Antibody replacements against a Chromatiaceae growth inhibitor

An arginine in a loop, followed by a leucine and a proline, is the most distinctive residue of this site on the target, a growth inhibitor from Chromatiaceae. The binder is an antibody Fv. All structures and binding effects here are computed, not measured, and may be mistaken.

Target sequence: MQRMRFGMTCRRGDLVLVPFPFTDLSTEKRRPVLCLTDADGFGDFLAAAVTTKGHHVHGCSLDVSVIASGRLPSASWVRVDRLITLSQSLVSKTFGRVTPEFLADVIAKACERVGVKPQA

Starting antibody: VH: QVQLVQSGAEVKKPGSSVKVSCKASGYTSPYADISWVRQAPGQGLEYLGYINLHNGNTNYNEKFKGRVTITADKSTSTAYMELSSLRSEDTAVYYCARGALISPTGDDEEVWGQGTMVTVSS VL: DVVMTQSPLSLPVTLGQPASISCRSSQSLLFDEDVFLLNWFQQRPGQSPRRLIYKVSNRASGVPDRFSGSGSGTDFTLKISRVEAEDVGVYYCMQDLDFPFTFGQGTKLEIK

Structure prediction before any mutation:
Amino acid sequence: MQRMRFGMTCRRGDLVLVPFPFTDLSTEKRRPVLCLTDADGFGDFLAAAVTTKGHHVHGCSLDVSVIASGRLPSASWVRVDRLITLSQSLVSKTFGRVTPEFLADVIAKACERVGVKPQA
Amino acid sequence: QVQLVQSGAEVKKPGSSVKVSCKASGYTSPYADISWVRQAPGQGLEYLGYINLHNGNTNYNEKFKGRVTITADKSTSTAYMELSSLRSEDTAVYYCARGALISPTGDDEEVWGQGTMVTVSS
Amino acid sequence: DVVMTQSPLSLPVTLGQPASISCRSSQSLLFDEDVFLLNWFQQRPGQSPRRLIYKVSNRASGVPDRFSGSGSGTDFTLKISRVEAEDVGVYYCMQDLDFPFTFGQGTKLEIK
Repeated sequence: MQRMRFGMTCRRGDLVLVPFPFTDLSTEKRRPVLCLTDADGFGDFLAAAVTTKGHHVHGCSLDVSVIASGRLPSASWVRVDRLITLSQSLVSKTFGRVTPEFLADVIAKACERVGVKPQA
Repeated sequence: QVQLVQSGAEVKKPGSSVKVSCKASGYTSPYADISWVRQAPGQGLEYLGYINLHNGNTNYNEKFKGRVTITADKSTSTAYMELSSLRSEDTAVYYCARGALISPTGDDEEVWGQGTMVTVSS
Repeated sequence: DVVMTQSPLSLPVTLGQPASISCRSSQSLLFDEDVFLLNWFQQRPGQSPRRLIYKVSNRASGVPDRFSGSGSGTDFTLKISRVEAEDVGVYYCMQDLDFPFTFGQGTKLEIK
């Protein structure tokens, strides 16, 4: 069954927009993120930040080949060095999903960052 | 160079369906979508939905809930838009457009079909 | 749905003079930091629409540099520095942040 993809539900692989104030700024901004997990029993999920600001050393490029559904509004990169726990109640919009293969790659690179080495 | 050629004008009765084709010719990237937009006479543009040509996934404007279906046939490089339960207010020119999923105008050239007039009258 | 409101709806201009068209969205078009998903389209008489500007200020391929866009948040402007005869047509702003993507009502540019 296809669940409502918008509003209160977050699924791993979703690309979502959250209202996310920066702690070092007084300006509130919306930020795209990639859901790395489903929401848990408390409605929380782990996400990687998505940025439109140039190429990053620790970024995975989001291109048309890795979009499974929906539409990517702008050329973007997934920041595997910027992991955030969020409440799905903050999700204002779901604009797409990535392929399972891309999600696995993002997760593997994020795990490498925290000390889990890929197979040699 | 890419061209989108749409099927010819159609005159339909209320309650019937119409299926408009949009055939791509020339070189095309598989990493694009086909969007459908309509324009009633003397009116503005209204977005119907799109299909991702790479994986076949669609998204439809809920205003047309249950009445619009967008499909694509990769073997013939043709996309289709079917609108059912036609009403007089569905009289419009229907356009297809090809663009990149990352940005509708970003890194790829956007191409529009010539439009298909659909007239719904009793 | 995000409502896009254009002003003016009719714009008579003398050849060689500047033209300016405003567009307001009912919600912020901010995607990330300072990226706003606002587009401008041109439809010449009897032709299909053509994208002129994407992400507020970026000209699409083949669009003359007399076309420029500006704005942020919910308020955006298309400017033509010197109107030419081929600029006659209807101009639409369009947002592609929130599906369904939506267009303004259109601004008909005419040579007076």

Numbering is sequential along each chain, and residues given no heavy-chain or light-chain label belong to the target. Each variant is made from and compared with the current lead, initially the starting antibody. Only improvements are carried forward.

1. Heavy-chain Asn57 hydrogen-bonds to the backbone of target Ala68. What is N57R likely to do to binding? Result: Likely diminish it. The arginine cannot be placed reliably. Its long, positive side chain may suit this backbone contact less well than a compact amide.

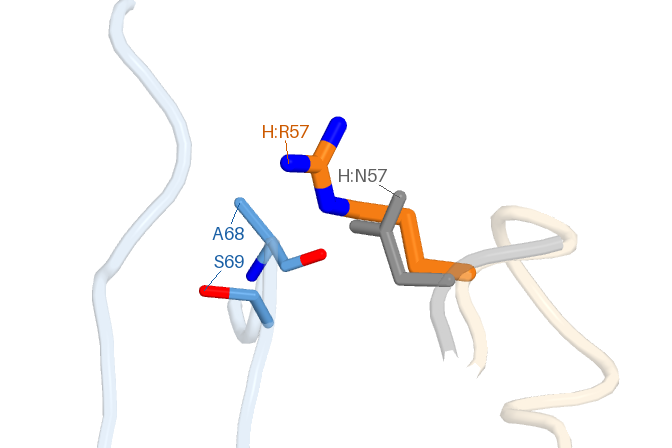
Heavy-chain N57R beside Ala68 and Ser69, with the old side chain gray, the new one orange and target residues blue. The close-ups each come from a single predicted structure, whose polar contacts are dashed; the text goes by what most predictions agree on, which may be fewer bonds.

2. Light-chain Phe31 rests against target Leu17, Pro32, Thr52, Pro73, Ser74 and Phe95, while light-chain Glu33 forms a salt bridge with Arg31 and touches Lys53. If I introduce F31H/E33N, does binding go down? Result: No, it is predicted to hold about steady. Histidine retains Leu17, Pro73 and Phe95, and its backbone hydrogen-bonds to Arg30, which the asparagine only grazes. Light-chain Asp32 loses its bonds to Arg31 and Thr52. The contacts do not explain why these losses cost so little.

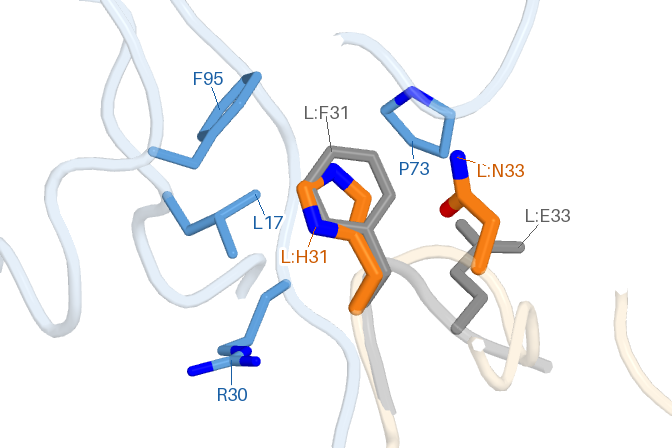
Light-chain F31H/E33N with target Leu17, Arg30, Pro73 and Phe95.

3. Heavy-chain Ala100 grazes Arg71, and light-chain Phe31 occupies the patch around Pro32, Pro73 and Phe95. Statement: A100D/F31R would impair recognition of the target. True? Result: True, predicted recognition is severely impaired. Neither new side chain has a dependable position. Putting a charge into a largely nonpolar patch is a plausible cause, although the aspartate may contribute.

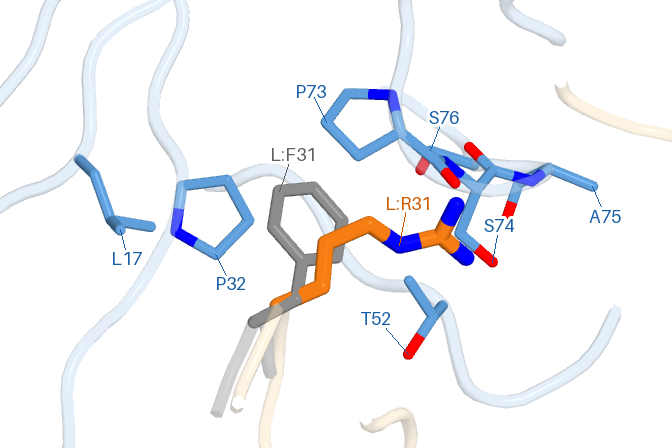
Light-chain F31R with target residues including Leu17, Pro32, Thr52 and Pro73.

4. Heavy-chain Ser103 makes only faint contact with Leu72. Does S103L improve complementarity at the interface? Result: No, modelled binding is essentially unchanged. Leucine merely brushes Leu72 and Pro73, probably sitting too far out to bury much of its hydrophobic surface.

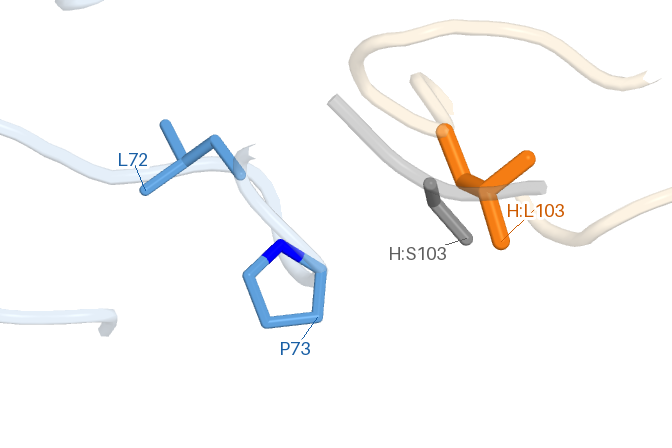
Heavy-chain S103L near target Leu72 and Pro73.

5. Heavy-chain Ala100 lies just within reach of Arg71, and light-chain Asp98 forms a salt bridge with Lys93. Which label fits A100E/D98Y: beneficial, detrimental or neutral? Result: Detrimental, by prediction. The new contacts are uncertain. Tyrosine cannot supply the negative charge that pairs with Lys93, which may explain the decline, but neither replacement is tested alone.

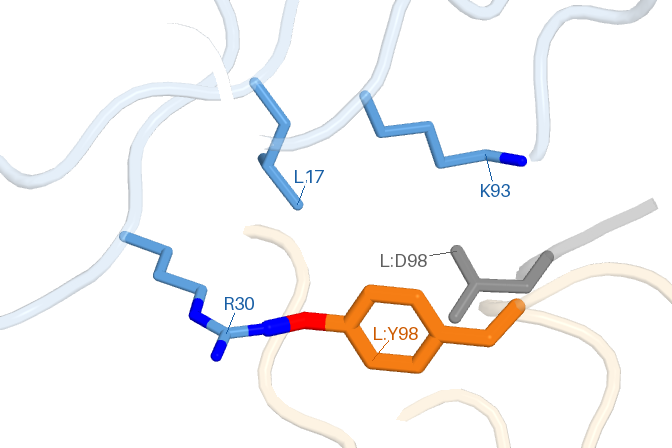
Light-chain D98Y with target Leu17, Arg30 and Lys93.

6. Heavy-chain Tyr31 lies against the helical residues Val64 and Ser65, and heavy-chain His54 skims Ser65. Would Y31K/H54Y bind any differently from the current lead? Result: Yes, it is predicted to bind more strongly, and both replacements are kept. Lysine forms a salt bridge with Asp63, both new side chains contact Ser65, and light-chain Glu33 gains contact with Phe20. The pair may add charge attraction while keeping an aromatic ring against the helix.

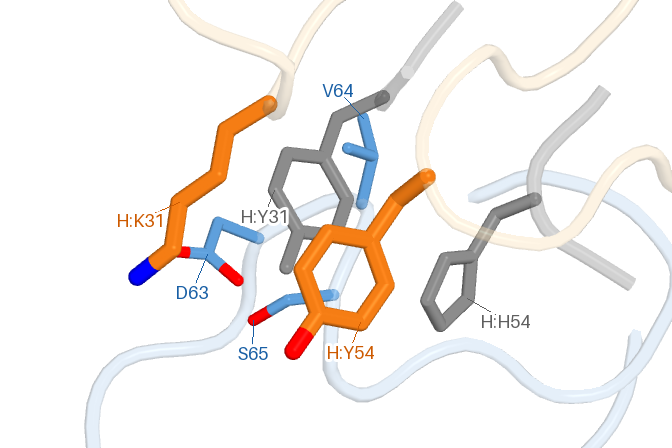
Heavy-chain Y31K/H54Y with target Asp63, Val64 and Ser65.

7. Heavy-chain Asn57 now only brushes Ala68, Ser69 and Gly70. Light-chain Leu30 leans on Lys29 and Arg30, and light-chain Phe31 sits in its nonpolar patch. What is N57K/L30V/F31N likely to do to binding? Result: Likely diminish it greatly. The modelled positions are too doubtful to interpret. Exchanging the phenyl ring for a small polar amide could remove important packing, though the other replacements may share the blame.

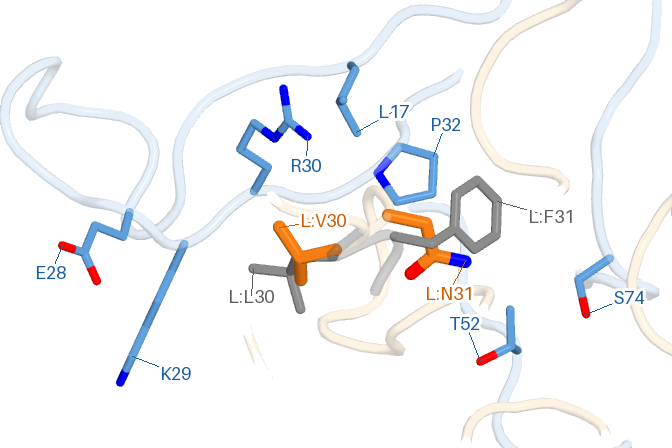
Light-chain L30V/F31N with target residues including Lys29, Arg30, Pro32 and Thr52.

8. Heavy-chain Asn52 hydrogen-bonds to the Val64 backbone, and heavy-chain Tyr54 contacts Ser65. Light-chain Glu33 touches Phe20, pairs with Arg31 and shares a backbone hydrogen bond with Arg30. If I introduce N52V/Y54N/E33F, does binding go down? Result: Yes, it is expected to drop. Where the new side chains settle is unclear. Giving up an amide, a ring at the helix and an acidic partner for Arg31 could each matter.

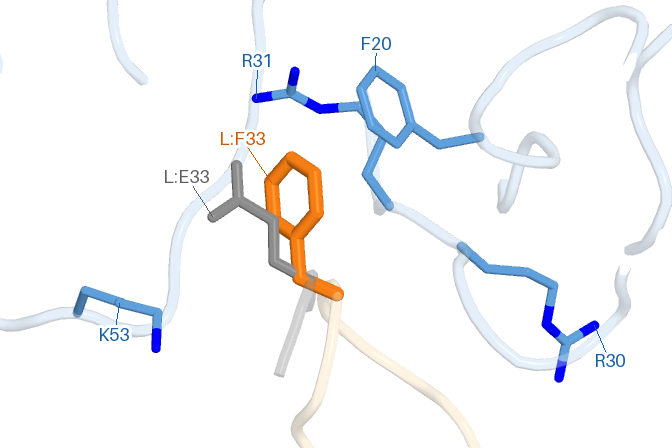
Light-chain E33F with target Phe20, Arg30, Arg31 and Lys53.

9. Heavy-chain Gly99 has no consistent contact with the target. Statement: G99E would impair recognition. True? Result: Not true; predicted recognition stays steady. Glutamate forms a salt bridge with Arg71, but the cost of stripping water from the charges may cancel the attraction.

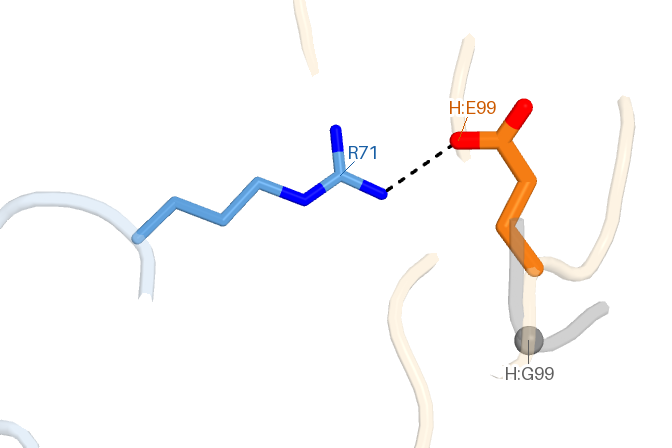
Heavy-chain G99E beside target Arg71.

10. Heavy-chain Asn57 skims Ala68 through Gly70, heavy-chain Ser103 grazes Pro73 and Ser74, and light-chain Leu37 rests on Pro73. Does N57E/S103L/L37I improve complementarity? Result: Yes, predicted binding improves greatly, and this variant becomes the current lead. Glutamate lies against Ser69 and hydrogen-bonds to the Gly70 backbone, isoleucine stays on Pro73, and the new leucine makes no lasting contact. Heavy-chain Tyr54 gains Val64, while heavy-chain Lys31 loses Ser65 and heavy-chain Asn55 loses its bond to Ile67. Since S103L alone is neutral in variant 4, the glutamate's hold on the loop or the isoleucine's shape more likely accounts for the gain.

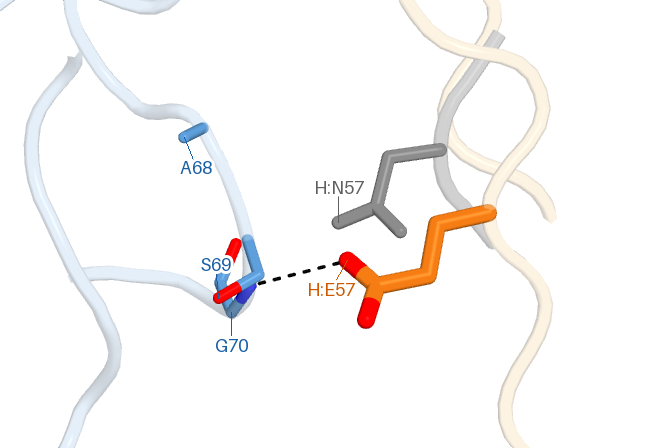
Heavy-chain N57E with target Ala68, Ser69 and Gly70.

11. Heavy-chain Glu57 engages Ser69 and Gly70, light-chain Asp32 touches Pro32 and hydrogen-bonds to Thr52, and light-chain Ile37 contacts Pro73. Is E57S/D32Q/I37V beneficial, detrimental or neutral? Result: Detrimental, as computed. Serine scarcely reaches Ala68 and Ser69, while valine keeps Pro73. Glutamine trades the Thr52 hydrogen bonds for bonds to Arg31 and the Val50 backbone, and neighbouring light-chain contacts with Lys29 and Arg30 loosen. Heavy-chain Asn55 regains its bonds to the target backbone, apparently without making up for the losses.

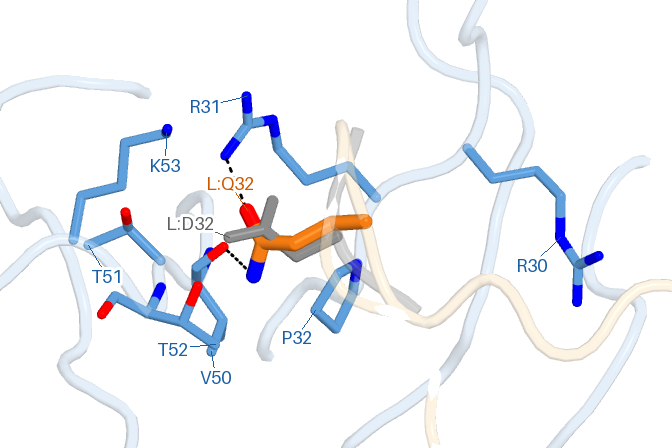
Light-chain D32Q with target residues including Arg31, Pro32, Val50 and Thr52.

12. Heavy-chain Asp33, paired with Arg71 in the starting antibody, has no stable target contact in the current lead. Would D33R bind any differently? Result: No, essentially no differently in the prediction. The new arginine sits close to the like-charged Arg71. The contacts do not explain this tolerance, though flexible side chains and water may soften the repulsion.

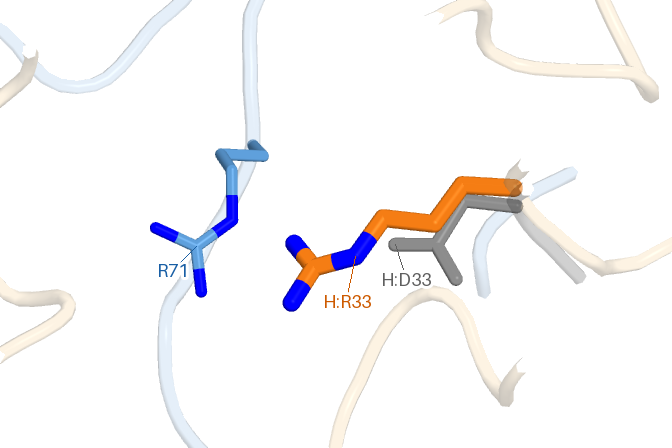
Heavy-chain D33R beside target Arg71.

13. Heavy-chain Ile102 lightly touches Val64 and Leu72, heavy-chain Pro104 grazes Ala75, and light-chain Phe31 nestles among Pro32, Thr52, Leu72, Pro73, Ser74 and Phe95. What is I102E/P104L/F31S likely to do to binding? Result: Likely weaken it sharply. No trustworthy arrangement emerges. Serine is probably too small and polar to stand in for the ring, and glutamate may be poorly suited to nonpolar neighbours.

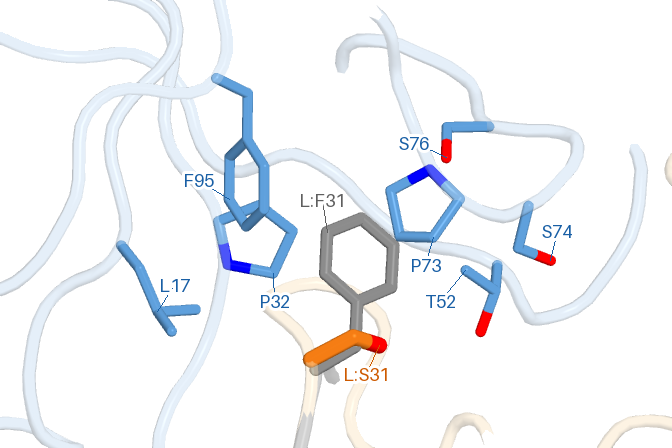
Light-chain F31S with target residues including Pro32, Thr52, Pro73 and Phe95.

14. Heavy-chain Tyr54 covers Val64 and Ser65, heavy-chain Glu57 holds Ser69 and Gly70, and light-chain Phe31 fills its patch. If I introduce Y54H/E57N/F31H, does binding go down? Result: Yes, predicted binding drops steeply. Heavy-chain His54 keeps the helix contacts, and the asparagine bonds to the Ala68 backbone instead of Gly70. Light-chain His31 retains Pro32, Pro73 and Phe95 but loses Thr52, Leu72 and Ser74. Because F31H is tolerated in variant 2, undoing the earlier heavy-chain replacements may account for much of the loss.

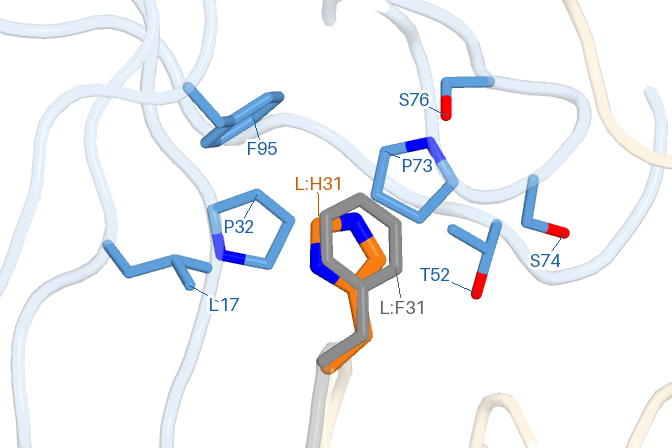
Light-chain F31H with target residues including Pro32, Pro73, Ser74 and Phe95.

15. Light-chain Phe31 spans the patch between Pro32 and Pro73, light-chain Glu33 engages Phe20, Arg30 and Arg31, and light-chain Ile37 meets Pro73. Statement: F31Y/E33D/I37H would impair recognition. True? Result: True, recognition is expected to suffer. Tyrosine preserves most of the ring's packing and hydrogen-bonds to Ser76, while histidine bonds to Ser74 and the Pro73 backbone. However, the shorter aspartate only grazes Arg30, and light-chain Asp96 loses its salt bridge with Arg71. The lost charge pairs may outweigh the added hydrogen bonds.

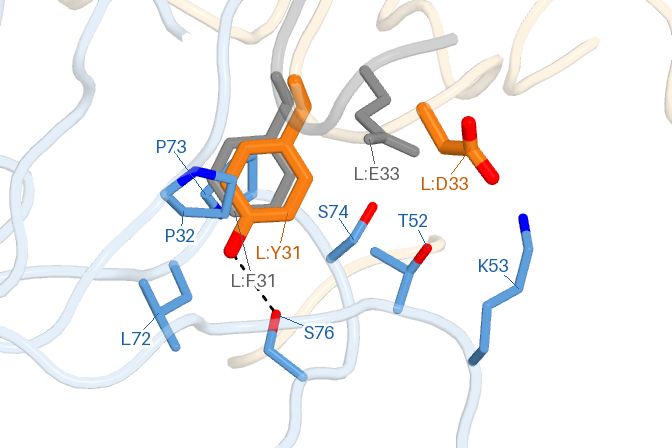
Light-chain F31Y/E33D with target residues including Pro32, Lys53, Pro73 and Ser76.

16. Light-chain Asp34 forms a salt bridge with Lys53, and light-chain Ile37 rests on Pro73. Does D34E/I37K improve complementarity? Result: No, modelled binding worsens greatly. Glutamate preserves the salt bridge, and lysine touches Pro73 and bonds to its backbone. Yet light-chain Lys55 loses its hydrogen bond to Ser74, and light-chain Asp96 loses its bonds to Arg71. A positive charge replacing a hydrophobic side chain may unsettle the antibody's hold on this loop.

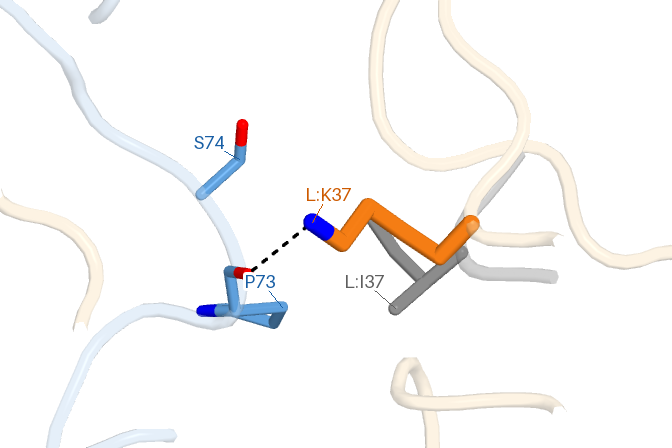
Light-chain I37K with target Pro73 and Ser74.

17. Heavy-chain Asp33 still lacks a regular partner on the target. Which label fits D33Y: beneficial, detrimental or neutral? Result: Beneficial in the prediction, and the replacement is kept. Tyrosine lies against Val64 and Arg71 and hydrogen-bonds to the Gly70 backbone. Heavy-chain Asn55 regains bonds to the Ile67 and Ala68 backbone, and heavy-chain Lys31 adds packing against Asp63, though heavy-chain Tyr54 loses Val64. The ring probably fills space between helix and loop that neither aspartate nor arginine uses well.

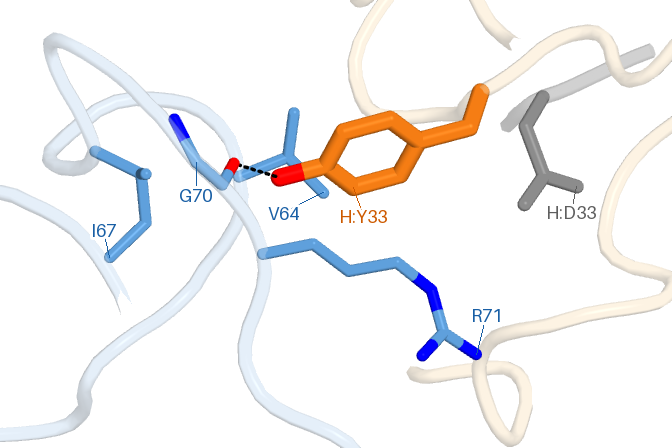
Heavy-chain D33Y with target Val64, Ile67, Gly70 and Arg71.

The best design overall carries heavy-chain Y31K/D33Y/H54Y/N57E/S103L and light-chain L37I. It is predicted to bind far better than the starting antibody, and its interface is modelled with confidence.

Final antibody: VH: QVQLVQSGAEVKKPGSSVKVSCKASGYTSPKAYISWVRQAPGQGLEYLGYINLYNGETNYNEKFKGRVTITADKSTSTAYMELSSLRSEDTAVYYCARGALILPTGDDEEVWGQGTMVTVSS VL: DVVMTQSPLSLPVTLGQPASISCRSSQSLLFDEDVFILNWFQQRPGQSPRRLIYKVSNRASGVPDRFSGSGSGTDFTLKISRVEAEDVGVYYCMQDLDFPFTFGQGTKLEIK

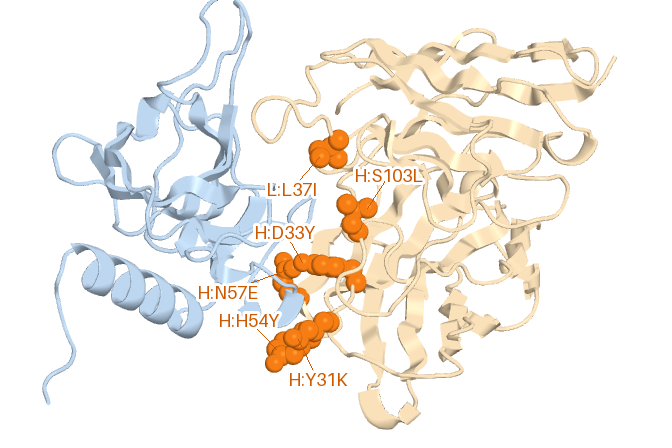
The whole final complex, with the target pale blue, the antibody pale orange and side chains that differ from the start as orange spheres.

On the heavy-chain side, the predictions favor close packing and backbone hydrogen bonds along target Asp63 through Arg71. That means lysine at position 31 for Asp63, tyrosines at 33 and 54 against the helix, and asparagine at 55 and glutamate at 57 for the loop backbone. Only the benefit of D33Y is shown in isolation.

On the light-chain side, they favor a ring at position 31, preferably phenylalanine, among Pro32, Pro73 and Phe95, and a branched hydrophobic residue at 37 against Pro73. Acidic residues at 32, 33, 34, 96 and 98 meet the target's Arg31, Lys53, Arg71 and Lys93.

The predictions argue against positive charge at heavy-chain 57 or light-chain 37, and against charged or small polar residues at light-chain 31, although most of that evidence comes from combined replacements. An extra salt bridge or hydrogen bond does not guarantee a predicted gain, especially when existing contacts are lost along the way.